Designing a nanobody against a Rieske domain protein

The target is a Rieske 2Fe-2S domain-containing protein from a Deltaproteobacteria bacterium.

Target sequence: MIPVADLGEVPPGRKLGRRVAGTRILLVNAGSGIHAYEDRCRHRDVPLCDGKLEQGVLTCPAHEWRYDADTGCAIERPGVRLRRFPVRIEAARILVDIGGSR

Starting nanobody, numbered sequentially along the chain: QVQLQESGGGLVQAGGSLRLSCAASGRDISNFIMAWFRQTPGKEREFVAAIKMSNGRTLYADSVKGRLTISRGNAKNTVSLQMNVLKPDDTAVYYCAAEDMSAPEPSDYWGQGTQVTVSS

Computed backbone of the complex, before any changes:
């Protein structure tokens, strides 16, 4: 587990992109908790941190593919998902496991 | 493991309305995203609308804004697509699709489709 950000950096309704140990991480808070995904759209490899997060829907800035923020499921492409990483909150820090789970 | 069956397609005049239904069997769908797609010959399937079954959140393609409404159906394990002010351009085979959001690995399920034909 690697520290990625402080909890206060990602309040409800916000997202945050970070590069940690050579991996691009997208942190998303849709109001129900923090989720961590690879910061890469599955269509064109564009950073999702540059897109929109509105009402639990994450929109890629390039061709506007839309993802469910709580699961990473591509809404318009059933069977396609963002790569998800395990998250833990400790002492107001957001920790992410980038090496153990795909 | 999940089977989807569409119904409600048919012939309708422009300006008319039609209600499609999709029934899922084999599993409870309360943790699924359910969706409608459509396809005309020679073109890729086009996203129409989706609903997150757990909370009712909907999403629509821009091309159908204000005319089509996806909802959870009255019967258990069903979704509906209400289609209003239909245009000849809405003529297509409409497919029900599903994804189990609780599954650890992605999977998708598709119905066989129902034809909608809008005459001028």
């Amino acid at each position: 587990m690697i520290p990625v950000a402080d909890l206060g950096e990602v309040p409800p309704g916000r997202k945050l992109g970070r590069r940690v140990a050579g991996t691009r991480i997208l942190l998303v808070n849709a109001g129900s908790g923090i989720h961590a995904y690879e910061d890469r759209c599955r269509h064109r490899d564009v950073p999702l941190c540059d897109g929109k997060l509105e009402q639990g829907v994450l929109t890629c800035p390039a061709h506007e593919w839309r993802y469910d923020a709580d699961t990473g499921c591509a809404i318009e492409r059933p069977g396609v998902r963002l790569r998800r990483f395990p998250v833990r909150i400790e002492a107001a820090r957001i920790l992410v496991d980038i090496g153990g789970s795909r | 493991q999940v089977q989807l069956q569409e119904s409600g397609g048919g012939l309708v005049q422009a300006g008319g309305s039609l209600r499609l239904s999709c029934a899922a069997s084999g599993r409870d769908i309360s943790n699924f995203i359910m969706a409608w797609f459509r396809q005309t010959p020679g073109k890729e399937r086009e996203f129409v609308a989706a609903i997150k079954m757990s909370n009712g959140r909907t999403l629509y393609a821009d091309s159908v804004k204000g005319r089509l409404t996806i909802s959870r159906g009255n019967a258990k394990n069903t979704v509906s697509l209400q289609m209003n002010v239909l245009k000849p351009d809405d003529t297509a085979v409409y497919y029900c699709a599903a994804e189990d959001m609780s599954a650890p690995e992605p999977s998708d399920y598709w119905g066989q489709g129902t034809q909608v034909t809008v005459s001028s």

All structures and effects described here come from computational prediction, with nothing measured.

Round 1. With the starting nanobody as the reference, what do R57M in CDR2 and D108Y in CDR3 do?

Result: The design ranks worse. M57 still touches target V57 but gives up arginine's salt bridge to target D68 and hydrogen bond to the target G56 backbone. Y108 keeps target P78 and loses G79. Either change could be responsible.

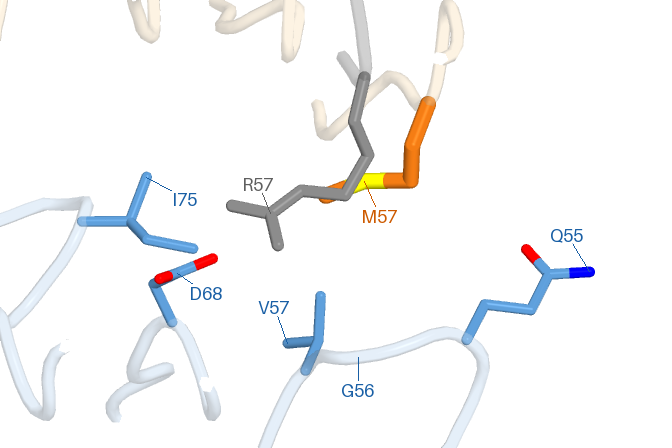
R57M near target G56, V57 and D68, with the old side chain gray, the new one orange and target residues blue. Each close-up shows one of several predicted models, with close polar atoms joined by dashes; the text counts only contacts that most of the models share.

Round 2. What if R57M and D108Y come with S107D in CDR3?

Result: Predicted affinity decreases sharply. S107 only grazes target G79 in the reference, and the variant cannot be placed reliably, so contacts cannot explain the further drop.

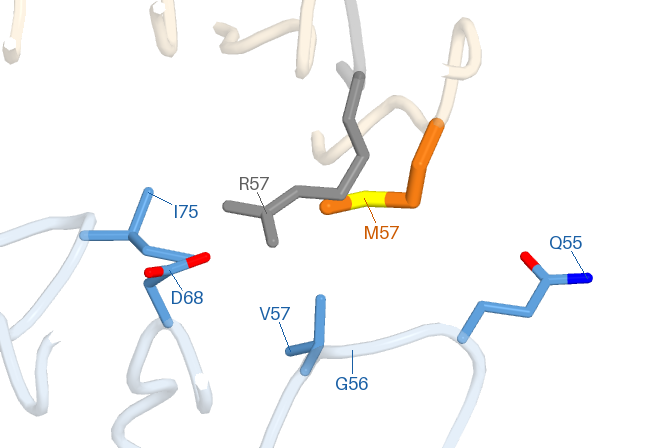
R57M beside target G56, V57 and D68.

Round 3. How does the starting design respond to L59Q in CDR2 with S107G?

Result: It ranks far worse, with no dependable binding geometry. L59 lies against target R66 and I75, where a polar amide may fit poorly, though glycine could also loosen CDR3.

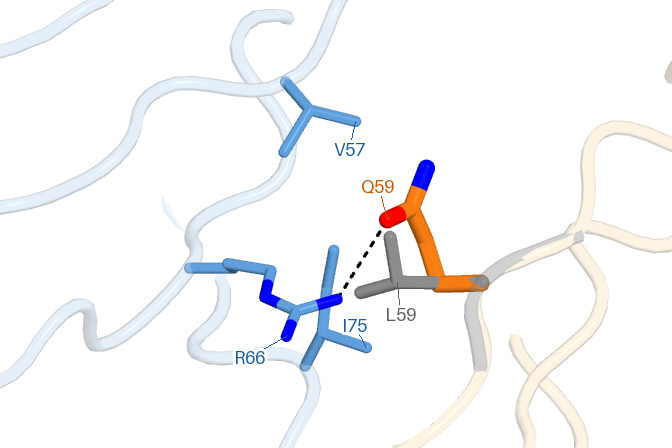
L59Q with target V57, R66 and I75.

Round 4. What happens when R57M joins M101E and A103S in CDR3?

Result: Computed binding goes up, and this becomes the reference. Where M101 simply rests on target T71, E101 adds a hydrogen bond to it and touches target C73, despite lying near the like-charged target D68. S103 preserves a backbone hydrogen bond to target R81, while position 57 again loses its polar contacts. The new hydrogen bond may help, but no change is isolated.

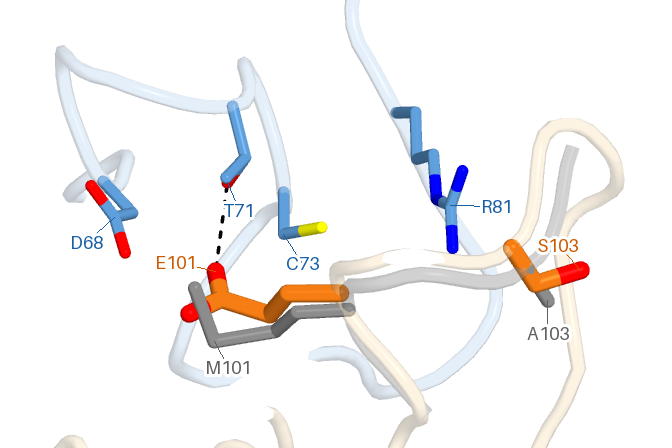
M101E and A103S with target D68, T71, C73 and R81.

Round 5. What does E99Q in CDR3 do on its own?

Result: It is expected to enhance affinity and is carried forward. Glutamate's salt bridge to target R81, hydrogen bond to the G79 backbone and contact with C73 give way to a hydrogen bond with the target A74 backbone and contact with P78. A neutral side chain, which is cheaper to bury, may suit this spot better.

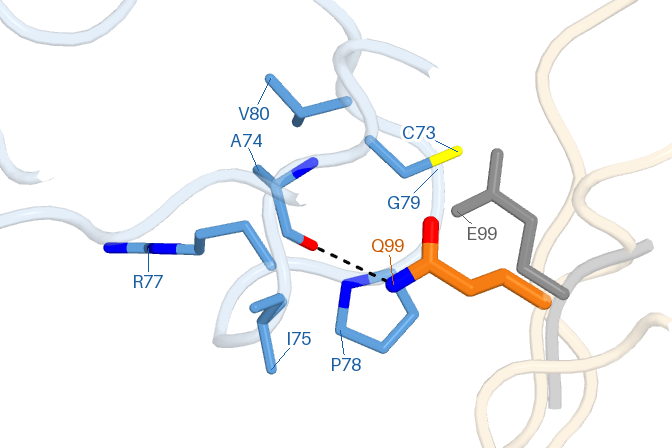
E99Q among target C73, A74, P78 and G79.

Round 6. How do the consecutive CDR3 changes P104N, E105Y and P106E fare?

Result: They are predicted to destabilize the complex greatly, and no reliable pose emerges. In the reference, P106 sits against target G79 and R81, while P104 and E105 only brush R81. Removing two prolines may cost the loop its shape.

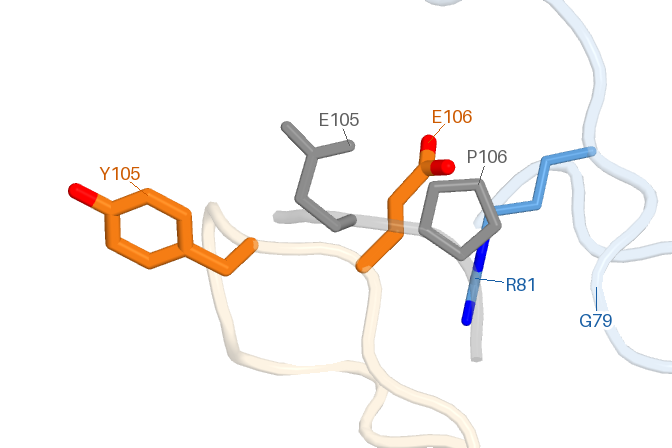
P106E and E105Y near target G79 and R81.

Round 7. What follows from A50P in CDR2 together with L59Q and E101V?

Result: Computed binding falls steeply. P50 gains contact with target I75, but Q59 leaves target R66 and I75 for V57, and V101 cannot keep the hydrogen bond to target T71. Either loss, or strain from the proline, could contribute.

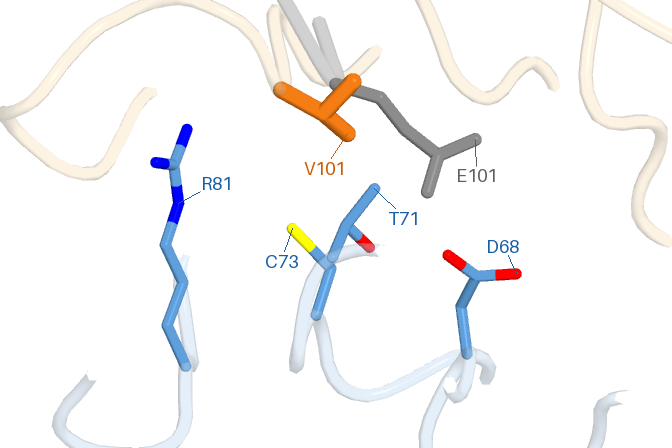
E101V beside target D68, T71 and C73.

Round 8. What is the effect of pairing Q99M with D108Y?

Result: Predicted affinity increases, giving a new reference with a shifted pose. M99 trades target A74 and P78 for nonpolar contact with C73. Y108 keeps target P78 and reaches the I75 backbone with a hydrogen bond. Elsewhere, binder N55 gains a hydrogen bond to the target Q55 backbone, and E101 loses its bond to target T71. Tyrosine makes no hydrogen bond to the target in round 1, so its value may depend on its neighbours.

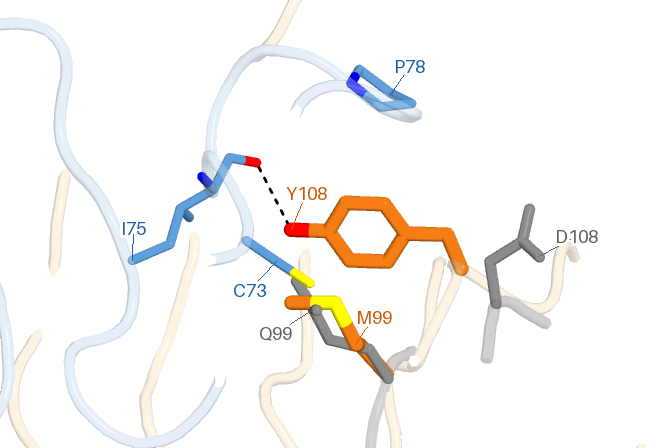
Q99M and D108Y with target C73, I75 and P78, the old binder laid onto the new pose.

Round 9. Where does I33R in CDR1, with E101D and Y108N, leave the design?

Result: It ranks far worse. R33 adds a salt bridge to target D68, and D101 stays near that acid and target T71. The shorter N108 loses the bond to target I75, and M99 moves from target C73 to P78, which may outweigh the new ion pair.

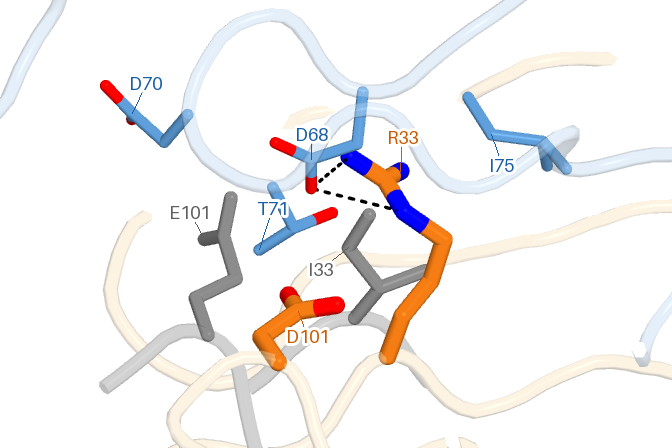
E101D and I33R with target D68, D70, T71 and I75.

Round 10. What about S103G, P104E and Y108I?

Result: This set is expected to reduce affinity greatly. Positions 103 and 104 have no steady target contact in the reference, and E104 gains a backbone hydrogen bond to target R81. I108 touches target P78 but lacks a hydroxyl to bond with I75, and M99 again leaves target C73, both plausible costs.

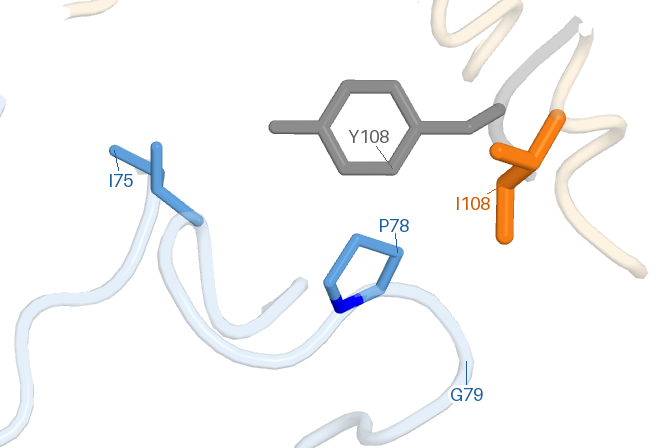
Y108I near target I75, P78 and G79.

Round 11. How does S107D behave alone?

Result: Computed binding is about the same, and the reference stays. Both side chains merely skim the target near R81, suggesting that the drop in round 2 depends on that different background.

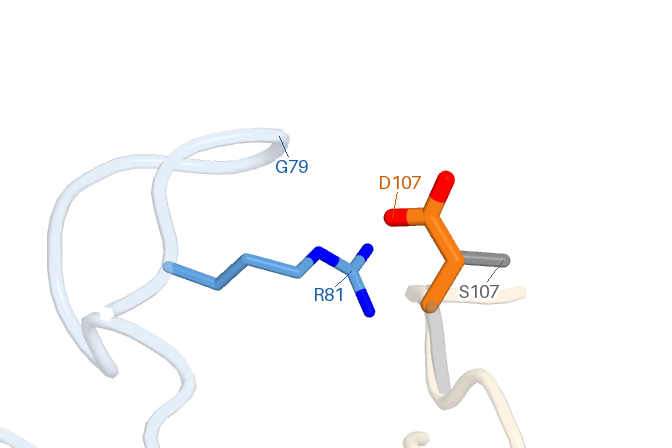
S107D beside target G79 and R81.

Round 12. What comes of S103T with Y108L?

Result: Predicted affinity decreases markedly. T103 hardly reaches target T71, while L108 retains target P78 without the bond to I75. M99 loses target C73, and P106 loses its backbone bond to target R81. Hydrophobic contact alone seems insufficient at 108, although that change is not isolated.

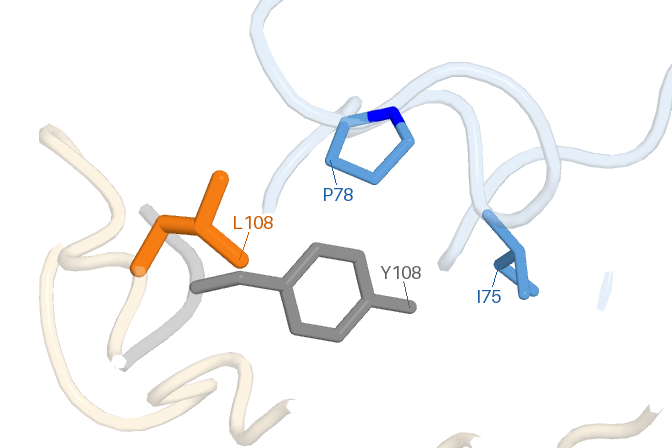
Y108L with target I75 and P78.

Round 13. What does N55V in CDR2 do?

Result: The design ranks about level with the reference, which is kept. Valine replaces the hydrogen bond to the target Q55 backbone with packing against the same residue, so that bond appears dispensable.

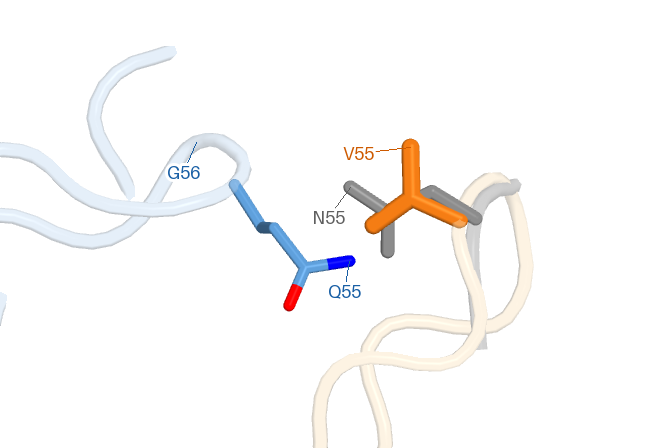
N55V next to target Q55 and G56.

Round 14. What happens when E101M restores the starting residue?

Result: Computed binding goes down a long way. Methionine keeps contact with target D68 and T71 and removes a negative charge near target D68 and D70, which would ordinarily look helpful. This single change shows that the predictions prefer glutamate, but the contacts do not explain why.

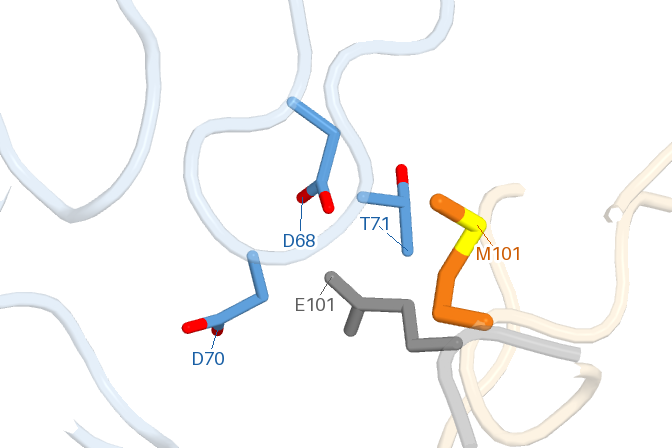
E101M among target D68, D70 and T71.

Round 15. How do I33L and L59Y compare with the reference?

Result: They are predicted to destabilize the complex substantially. L33 keeps target I75 but loses D68, while Y59 touches target V57, R66 and I75 just as leucine does. The lost contact or the ring's bulk could be to blame.

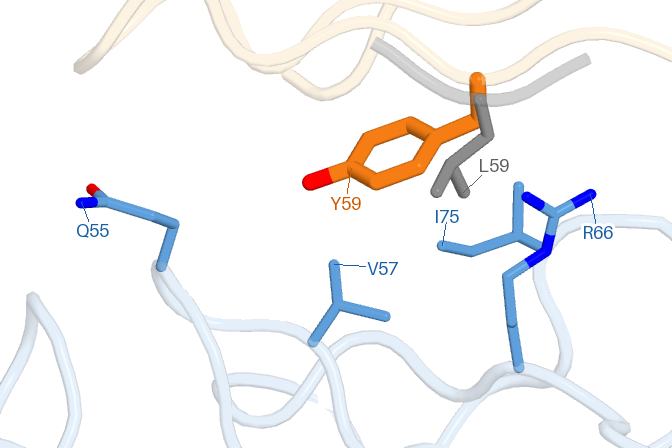
L59Y with target V57, R66 and I75.

Round 16. What if M57R and M99E, both returns to starting residues, accompany P104E?

Result: The design ranks far worse. The pose shifts, and E99 regains its salt bridge to target R81, but R57 and E104 scarcely meet the target. Binder I33 loses target D68 and I75, and binder K52 loses its salt bridge to target D70. The CDR3 gains seem to come at the expense of the other loops.

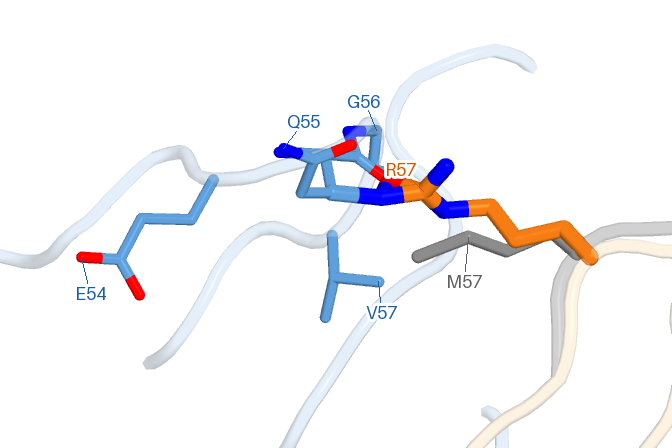
M57R near target Q55, G56 and V57, the old binder laid onto the new pose.

Round 17. What is the effect of L59I?

Result: Predicted affinity is essentially unchanged, and L59 stays. Isoleucine meets the same target residues, V57, R66 and I75, consistent with a site that accepts aliphatic side chains of this size.

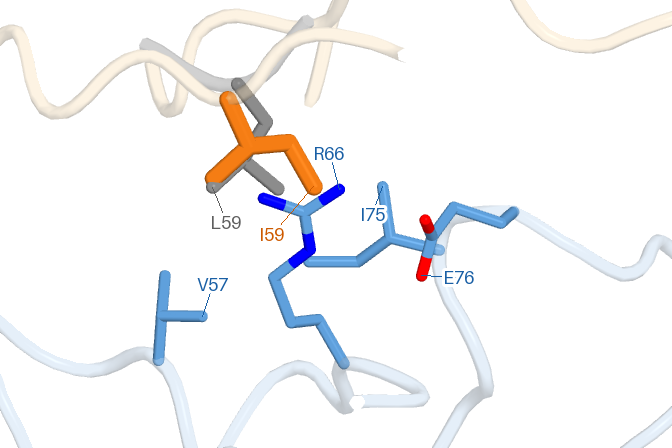
L59I beside target V57, R66 and I75.

The best design comes from round 8. It carries R57M, E99M, M101E, A103S and D108Y, has a confidently predicted interface and ranks far better than the start.

Final sequence: QVQLQESGGGLVQAGGSLRLSCAASGRDISNFIMAWFRQTPGKEREFVAAIKMSNGMTLYADSVKGRLTISRGNAKNTVSLQMNVLKPDDTAVYYCAAMDESSPEPSYYWGQGTQVTVSS

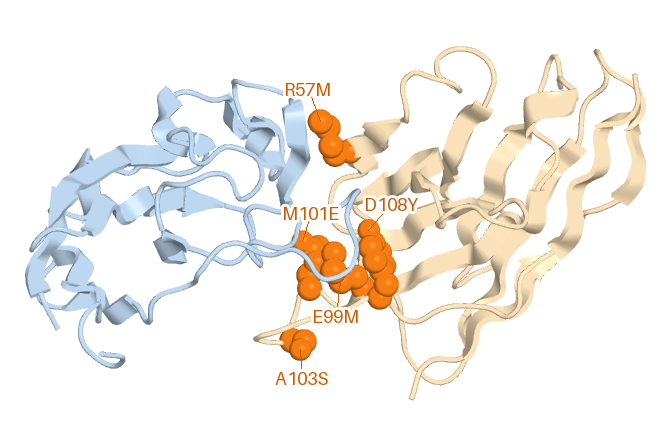
The final complex, with the target pale blue, the binder pale orange and side chains that differ from the start as orange spheres.

The predictions favor a binder that covers target I75, E76 and P78 with nonpolar and aromatic side chains: I33, the framework residues F37, F47 and W110, and Y108, which also hydrogen bonds to the target backbone. They favor a neutral residue at 99, glutamate over methionine at 101, and leucine or isoleucine at 59. The best design also pairs K52 with target D68 and D70, sets M57 against target Q55 and V57, and rests P106 on target T71 and C73, although none of these is tested alone. Positions 55 and 107 tolerate the single changes tried.

The predictions disfavor designs that replace Y108 with smaller residues, put glutamine or tyrosine at 59, or remove both P104 and P106, though each of these lessons comes from combined changes. They also argue against adding a salt bridge at the cost of the surrounding packing.